How does a protein take hold of a surface crowded with arginine? Each arginine offers a positive charge, hydrogen-bond donors, a flat face and a greasy stem, yet it is flexible and already content in water. That is the problem at this site on an HTH merR-type domain-containing protein from Lactobacillaceae, and our binder is a nanobody.

Here is the target: MRIQEMAAESGLTTYALRFYERKGLVTPKRDARGDRDYSPVEQSAVHRIAMYRRAGLSVEEIKAIFTGMPTTEMITLLRTTRDKTIAQRQAMDETIAYLGEKIAHEEGRLKDGGQHIPTPSEDVDNDGLADN

Here is the starting nanobody: QVQLQESGGGLVQAGGSLRLSCAASGTTRIIDDMGWYRQAPGKEREFVATINIGGNTNYADSVKGRFTISRDNAKNTVYLQMNSLKPEDTAVYYCAVEIYYDEETGEYEKYWGQGTQVTVSS

In silico complex, binder last:
């Protein structure tokens, strides 16, 4: 598999794939023309890198996983990462709800002839937990 | 303007050694991949070895264990140490470098040297 196809399949850029190669996370062989050829092993590694990066793991953490991180340390890392991701999702849900309230209030203003009506949601920031 | 200056080619007996050098100049951009390719008469140009800016290497199967690629990032220079040379290694050896043109999109440009002749006599 060529680097352009690998990028398209994994959702990474060719720059990211070369960067992970520079960091030693993936080492595709070169064909007779010198083009990168991602074997099934390298393809699996690229997909794992993409997933771990999406989950917020650092390049150093991914390298530790690939080079034999102890199982207990791995479980702790993955649990911490999952809990952080859940908290981020909850913050995003609160932001979406706030924006929905603001949209509904502005739509109501259009029906009422465009008068500004102060709403409780105008004072809430996007994370929904912080004071203004 | 990017310029590549190759040196170190020549005539050597089988079993001998040569060291090729290629210095890149005329750019302030990051040079990512530096590599060596070769072309024997009547054959297509083939990959020999590459090294990226992080020091990761890749070799053609035909040269593994005999050739060693290295680079000096301060001098923008790539080297190829060729040991245990065989008549089959006879070719014009080309230096090539890849320079990021747009780091966000991964677009790059590849530049080639003029080539240096390596001849291995039996």
């Amino acid at each position: 598999m060529r680097i352009q196809e690998m990028a398209a399949e994994s959702g990474l850029t060719t720059y990211a794939l070369r960067f992970y190669e520079r960091k030693g996370l993936v080492t595709p062989k070169r064909d007779a023309r010198g083009d990168r050829d991602y074997s099934p092993v390298e393809q699996s590694a690229v997909h794992r890198i993409a997933m771990y990066r999406r989950a917020g793991l650092s390049v150093e953490e991914i390298k530790a996983i690939f080079t034999g991180m102890p199982t207990t340390e791995m479980i702790t890392l993955l649990r911490t990462t999952r809990d952080k991701t859940i908290a981020q999702r909850q913050a995003m849900d609160e932001t979406i709800a706030y924006l929905g309230e603001k949209i509904a209030h502005e739509e109501g203003r259009l029906k009422d002839g465009g008068q500004h009506i102060p709403t409780p949601s105008e004072d809430v920031d996007n994370d929904g937990l912080a004071d203004n | 303007q990017v310029q590549l200056q190759e040196s170190g080619g020549g005539l050597v007996q089988a079993g001998g050694s040569l060291r090729l050098s290629c210095a890149a100049s005329g750019t302030t951009r990051i040079i990512d991949d530096m590599g060596w390719y070769r072309q024997a008469p009547g054959k297509e140009r083939e990959f020999v070895a590459t090294i990226n800016i992080g020091g990761n290497t890749n070799y053609a199967d035909s040269v593994k264990g005999r050739f060693t690629i290295s680079r000096d990032n301060a001098k923008n220079t790539v080297y190829l140490q060729m040991n245990s040379l065989k008549p089959e290694d006879t070719a014009v050896y080309y230096c090539a470098v890849e320079i990021y043109y747009d780091e966000e999109t991964g677009e790059y440009e590849k530049y080639w040297g003029q080539g240096t002749q390596v001849t291995v006599s039996s």

Every structure and every shift in binding you will meet is a prediction, with no measurement behind it. Numbering runs sequentially along each chain, without an antibody scheme. Swaps are always in the binder, and the residues they touch belong to the target. Each trial is compared with the parent sequence, the best design so far.

We begin with Asp32 to Tyr, Asn52 to Glu and Glu104 to Met. Asp32, in CDR1, forms salt bridges with the target's Arg18 and Arg22; Asn52, in CDR2, rests on Arg22; and Glu104, in CDR3, grazes Thr13. The variant is likely a poorer binder than the parent sequence. No reliable pose emerges, so we cannot apportion blame.

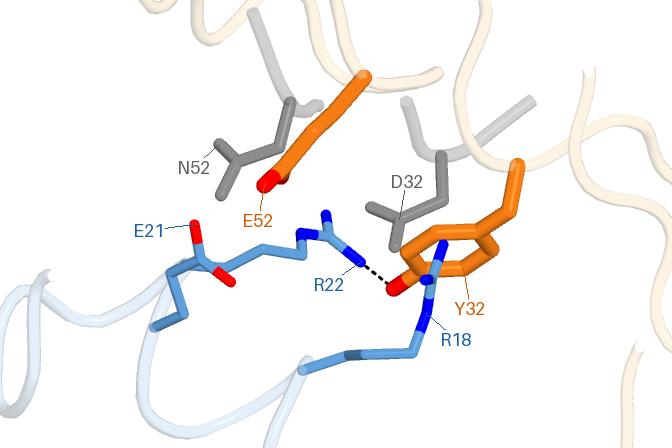
Asp32 to Tyr and Asn52 to Glu near Arg18, Glu21 and Arg22, with old side chains gray, new ones orange and target residues blue. Throughout, dashed lines are the polar contacts of just the one model drawn; the text goes by what most predictions agree on, which may be fewer bonds.

Next come Asp33 to Val, Thr50 to Ser and Asn58 to Leu. Asp33, in CDR1, pairs with Arg18, Arg30 and Arg36, while the other two lie against Arg30 from CDR2. The predicted verdict is reduced binding. The pose is uncertain, though removing an acid from among arginines is a plausible cost.

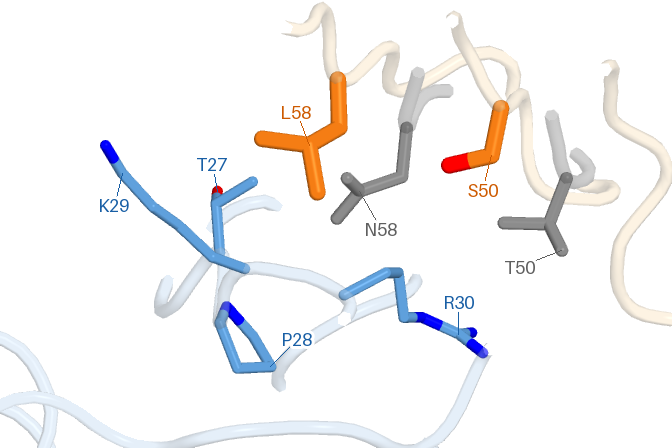
Asn58 to Leu and Thr50 to Ser beside the target's Thr27, Pro28, Lys29 and Arg30.

Now take Asp33 to Ser, Asn58 to Gly and Glu103 to Trp. The first two positions meet the arginines as before, and Glu103, in CDR3, leans on Tyr15. The modelled complex seems more loosely bound, again without a trustworthy pose. Both this trial and the previous one alter positions 33 and 58, so neither is isolated.

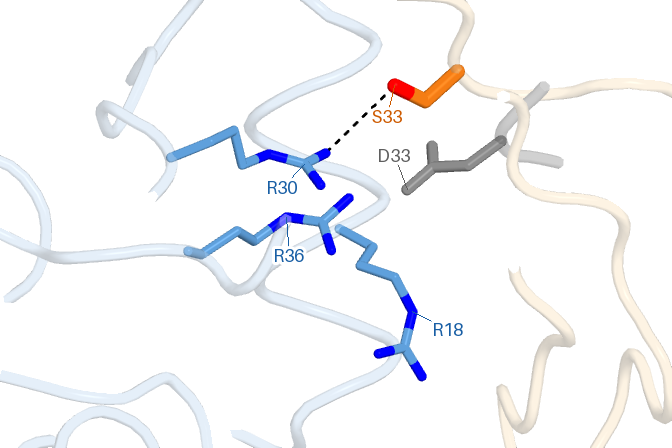
Asp33 to Ser among the target's Arg18, Arg30 and Arg36.

Consider Ile30 to Glu, at a CDR1 position with no lasting target contact. This is likely a better binder, and it becomes the parent sequence. Glu30 forms a salt bridge with Arg22, apparently turning an idle position into a partner for that charge.

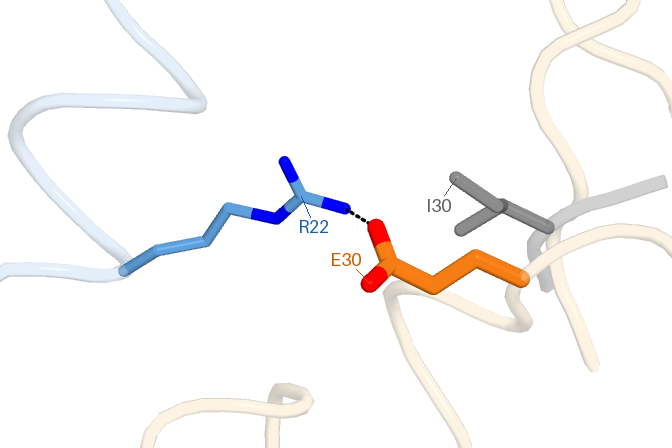
Ile30 to Glu beside the target's Arg22.

We turn to Asn52 to Phe, replacing the small amide that rests on Arg22. The computed verdict is reduced binding. No dependable pose appears; perhaps there is too little room for a ring.

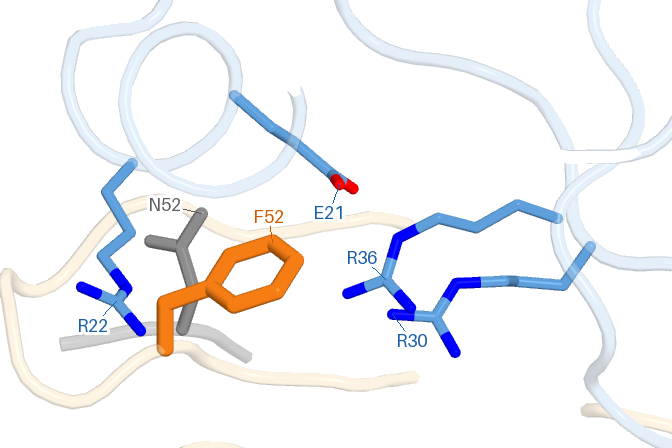
Asn52 to Phe near the target's Glu21, Arg22, Arg30 and Arg36.

At the same spot against Arg22, we try Asn52 to Glu alone. The predicted complex seems far more loosely bound, and its pose is unresolved. An acid beside arginine sounds attractive, but the target's Glu21 is also close. The position may need something both compact and neutral.

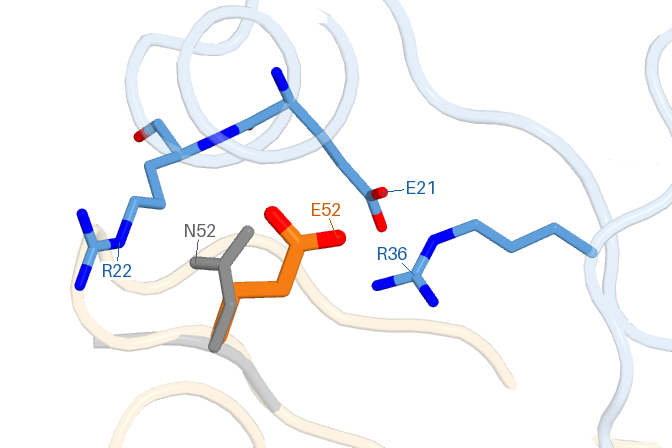
Asn52 to Glu, laid onto the earlier design's pose, near Glu21, Arg22 and Arg36.

Further along CDR2 comes Asn56 to Tyr, where the asparagine only brushes the stretch from Glu21 to Gly24. This is likely a better binder, and we carry it forward. Tyr56 lies across Arg22, Lys23 and Gly24, and hydrogen-bonds to the Lys23 backbone and to Lys63. The ring probably covers surface that the amide could hardly reach.

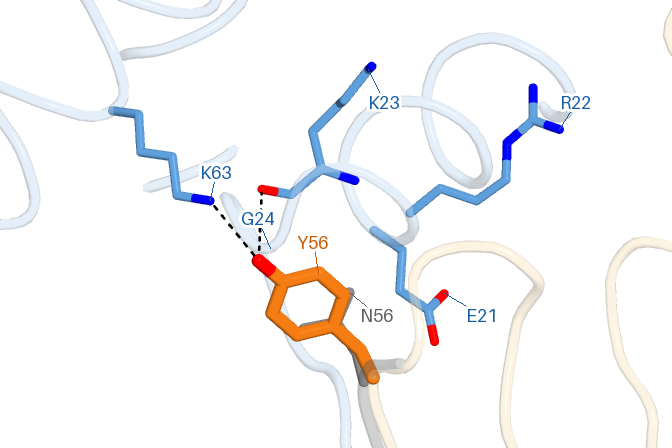
Asn56 to Tyr with the target's Glu21, Arg22, Lys23, Gly24 and Lys63.

Back in CDR1, Glu30 to Phe replaces the acid paired with Arg22. The predicted verdict is reduced binding. Phe30 does lie against Arg22, but the salt bridge goes, as do hydrogen bonds from the binder's Asn52 and Tyr56. Since isoleucine also trails glutamate, charge seems to matter more here than hydrophobic bulk.

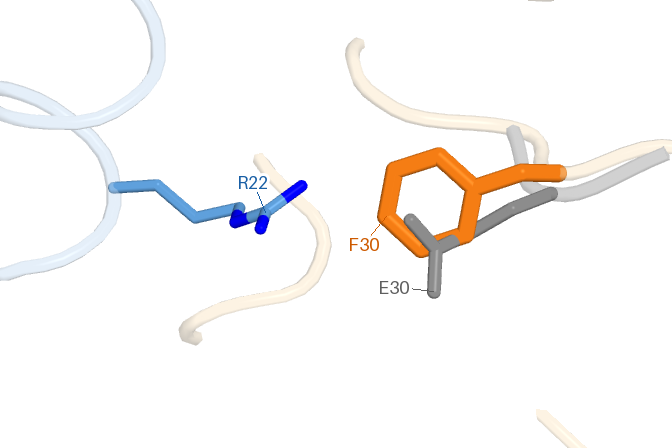
Glu30 to Phe beside the target's Arg22.

Next we combine Tyr56 to Ser, Glu103 to Ser and Tyr108 to Arg. Tyr56 covers Arg22 through Gly24, Glu103 touches Tyr15, and Tyr108, in CDR3, sits on Arg18. The modelled complex seems far more loosely bound, with no credible pose. Losing aromatic surface and bringing a positive charge toward Arg18 could both contribute.

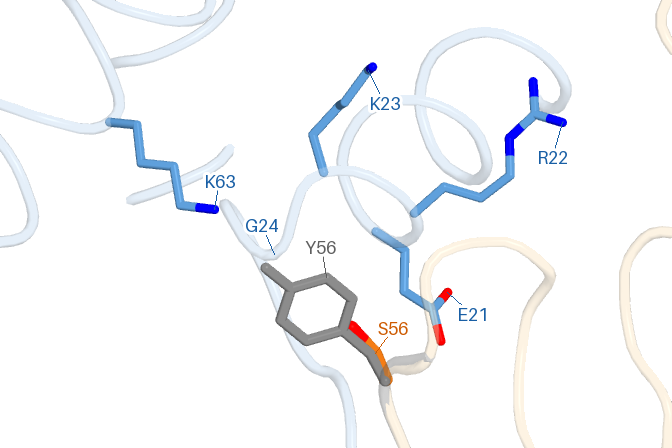
Tyr56 to Ser, laid onto the earlier design's pose, near Glu21 through Gly24 and Lys63.

Now come Ile53 to Ala, Asn58 to Trp and Tyr108 to Trp. Ile53, in CDR2, contacts Arg22; Asn58 touches Arg30 and hydrogen-bonds to the Pro28 backbone; and Tyr108 sits on Arg18. The result is likely a better binder, so all three enter the parent sequence.

Trp58 keeps those contacts while spreading onto Glu21 and Thr27, Trp108 spans Tyr15 and Arg18, and Ala53 scarcely reaches Arg22. Elsewhere in the binder, Glu30 gains contact with Tyr15, while Asn52 and Tyr56 lose hydrogen bonds. Broader packing may outweigh those losses, though no single swap can claim the gain.

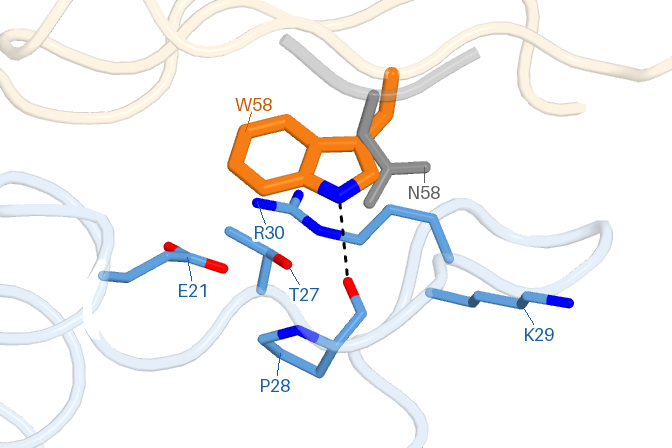
Asn58 to Trp against the target's Glu21 and Thr27 through Arg30.

Within CDR2, we try Gly54 to Phe, Tyr56 to Ile and Trp58 to Leu. Gly54 skims Arg22, Tyr56 covers Arg22 through Gly24, and Trp58 meets Glu21, Thr27, Pro28 and Arg30. The computed verdict is greatly reduced binding, and the pose cannot be trusted. Branched chains may be poor substitutes for flat rings, or Phe54 may crowd the loop.

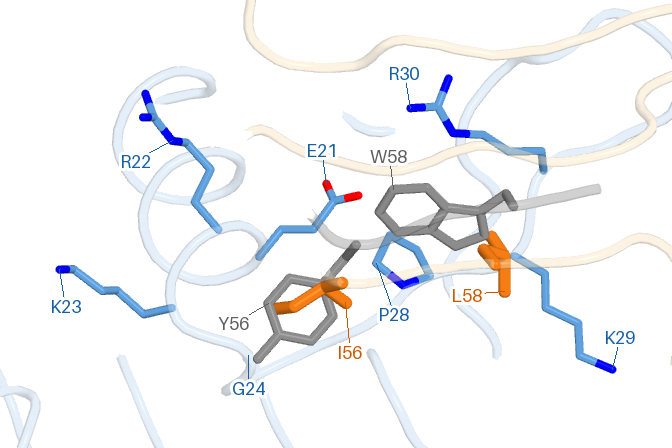
Trp58 to Leu and Tyr56 to Ile near the target's Glu21 through Gly24 and Pro28 through Arg30.

Then we take Glu30 to Ile, Trp58 to Asn and Trp108 to Tyr, all starting residues. Glu30 engages Tyr15 and Arg22, Trp58 reaches from Glu21 to Arg30, and Trp108 covers Tyr15 and Arg18. The predicted complex seems more loosely bound. Ile30 falls idle, Asn58 gives up Glu21 and Thr27, and Tyr108 leaves Tyr15. Several hydrogen bonds return, but apparently they cannot repay the lost salt bridge and packing.

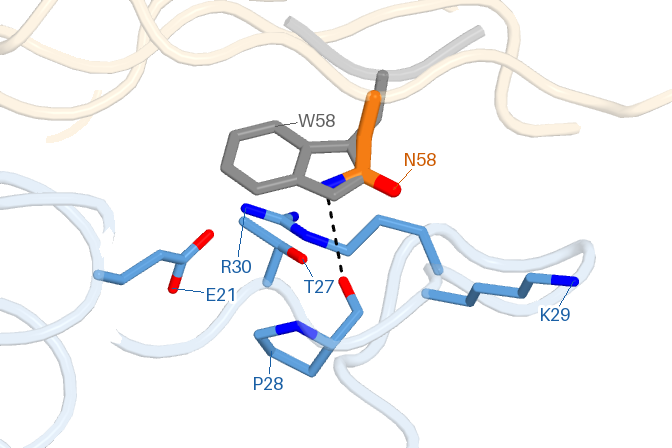
Trp58 to Asn beside the target's Glu21 and Thr27 through Arg30.

Our next set is Tyr56 to Trp, Tyr101 to Leu and Glu103 to Thr. Tyr56 lies on Arg22 through Gly24, while neither CDR3 residue holds a steady contact in this parent sequence. The variant is likely a better binder, and we keep all three swaps.

Trp56 hydrogen-bonds to the Arg22 backbone and rests on Arg22, Gly24 and Thr27. Thr103 meets Tyr15, and Leu101 stays unengaged. The binder's Asp32 and Tyr100 also settle against Arg18, although Trp108 leaves Tyr15. The gain may be shared across the loops.

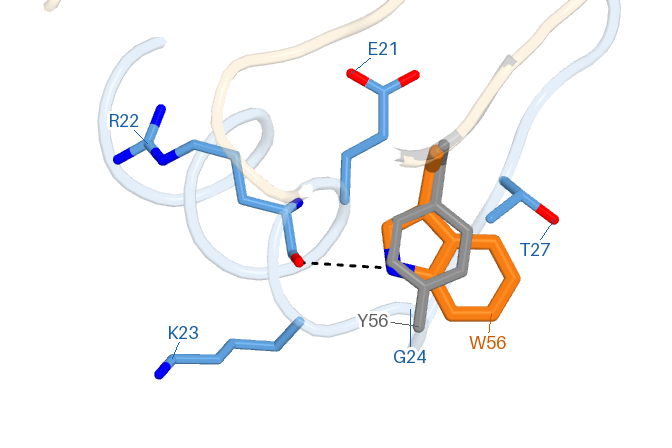
Tyr56 to Trp with the target's Glu21 through Gly24 and Thr27.

Consider Asp33 to Glu, Tyr100 to Val and Glu104 to Leu. Asp33 bridges Arg18, Arg30 and Arg36; Tyr100, in CDR3, packs against Tyr15 and Arg18 and hydrogen-bonds to Arg18 and Arg22; and Glu104 grazes Thr13. The predicted verdict is reduced binding. Glu33 loses Arg18 and approaches the like charge of Glu21, Val100 retains only Tyr15, and Leu104 still just skims Thr13. Weaker engagement of Arg18 is a plausible cause.

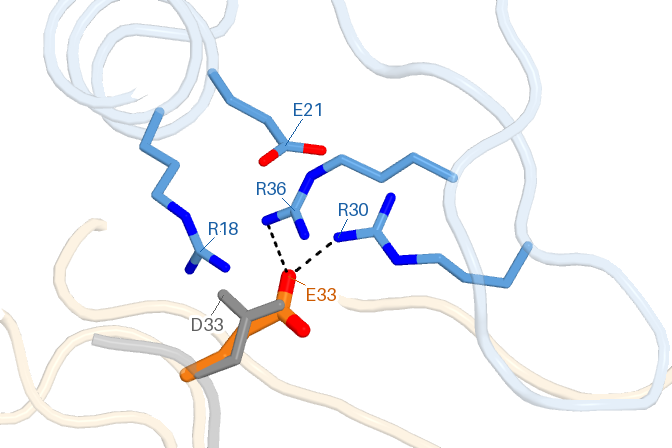
Asp33 to Glu among the target's Arg18, Glu21, Arg30 and Arg36.

With Asn52 to Asp, we change the charge against Arg22 while keeping the size. The modelled complex seems far more loosely bound. Asp52 touches Arg22 without forming a salt bridge, and the interface shifts: the binder's framework Phe47 loses its packing on Arg30 and its backbone hydrogen bond to the target's Ala32. Both acids fare badly here, perhaps because Glu21 is so near.

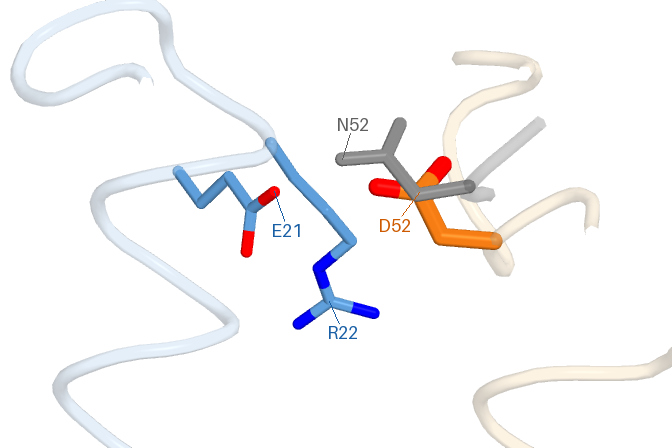
Asn52 to Asp beside the target's Glu21 and Arg22.

Asp32 to Gly removes a side chain that both packs and pairs with Arg18 and Arg22. This is likely a poorer binder. Gly32 makes no steady contact, and the binder's Tyr100 loses its hydrogen bond to Arg22. The aspartate may help position that arginine as well as balance its charge.

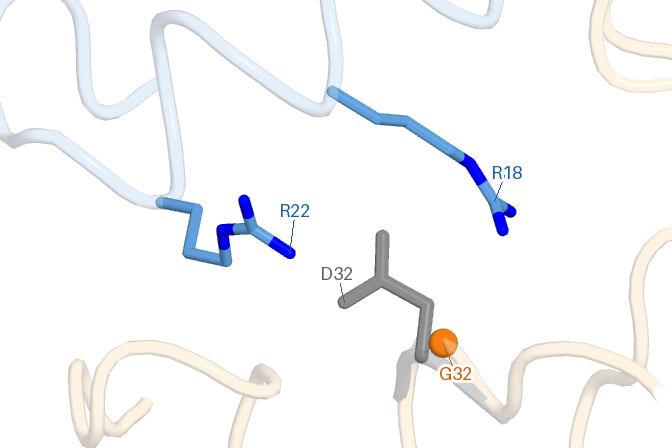
Asp32 to Gly near the target's Arg18 and Arg22.

Now take Gly54 to Ala, Tyr100 to Arg and Thr103 to Val. Gly54 skims Arg22, Tyr100 engages Tyr15, Arg18 and Arg22, and Thr103 touches Tyr15. The computed verdict is reduced binding. Ala54 gains packing on Arg22, but Val103 disengages, and Arg100 holds only Tyr15. Repulsion from the target's arginines could be part of the reason.

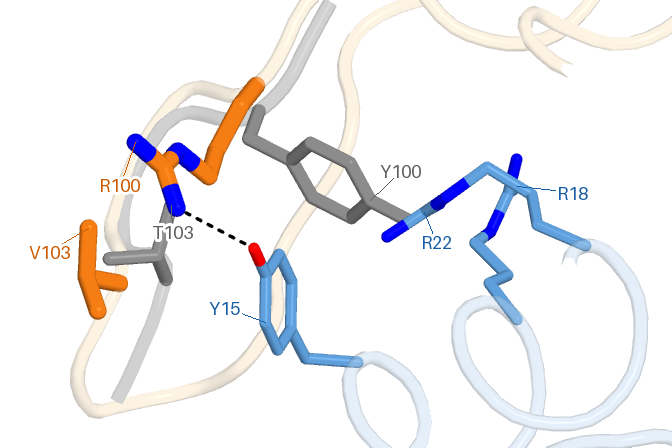
Tyr100 to Arg and Thr103 to Val near the target's Tyr15, Arg18 and Arg22.

We also try Tyr100 to Ile alone, replacing the ring that packs on Tyr15 and Arg18 and bonds to Arg18 and Arg22. The predicted complex seems about as tightly bound, and the parent sequence stands. Ile100 keeps the packing without the hydrogen bonds, while nearby salt bridges rearrange. Valine and arginine both lost Arg18, so covering it may matter more than the hydroxyl, although those variants carried other swaps.

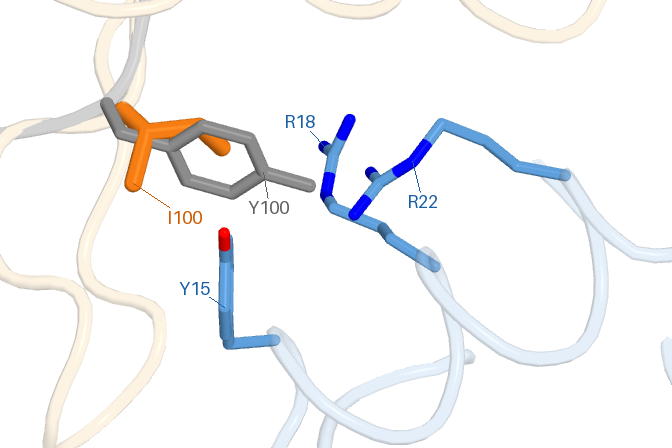
Tyr100 to Ile with the target's Tyr15, Arg18 and Arg22.

The best design overall therefore carries Glu30, Ala53, Trp56, Trp58, Leu101, Thr103 and Trp108. It has a confidently modelled interface and is predicted to bind far better than the starting nanobody.

Here is its sequence: QVQLQESGGGLVQAGGSLRLSCAASGTTREIDDMGWYRQAPGKEREFVATINAGGWTWYADSVKGRFTISRDNAKNTVYLQMNSLKPEDTAVYYCAVEIYLDTETGEWEKYWGQGTQVTVSS

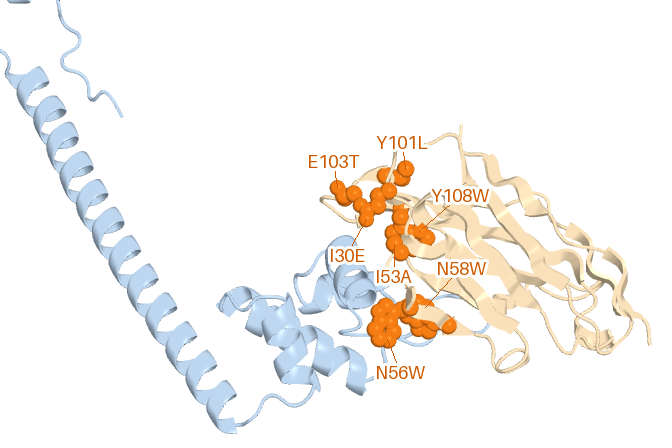
The final complex, with the target pale blue, the binder pale orange and side chains that differ from the start as orange spheres.

So what does this target want? The predictions favor acids in CDR1, with Glu30, Asp32 and Asp33 meeting the target's Arg18, Arg22, Arg30 and Arg36, supported by the binder's Glu98 against Arg18. They favor an aromatic ring at binder position 56 and, on evidence from combined swaps, tryptophans at 58 and 108. Position 100 accepts tyrosine or isoleucine over Tyr15 and Arg18, while the binder's Phe47 and Thr50 rest on Arg30.

They argue against removing the CDR1 acids and, less directly, against lengthening Asp33, shrinking the CDR2 rings or pointing arginines at Arg18. Above all, they favor keeping the small, neutral Asn52: even on a surface this positive, an acid seems to help only where it can pair well with an arginine.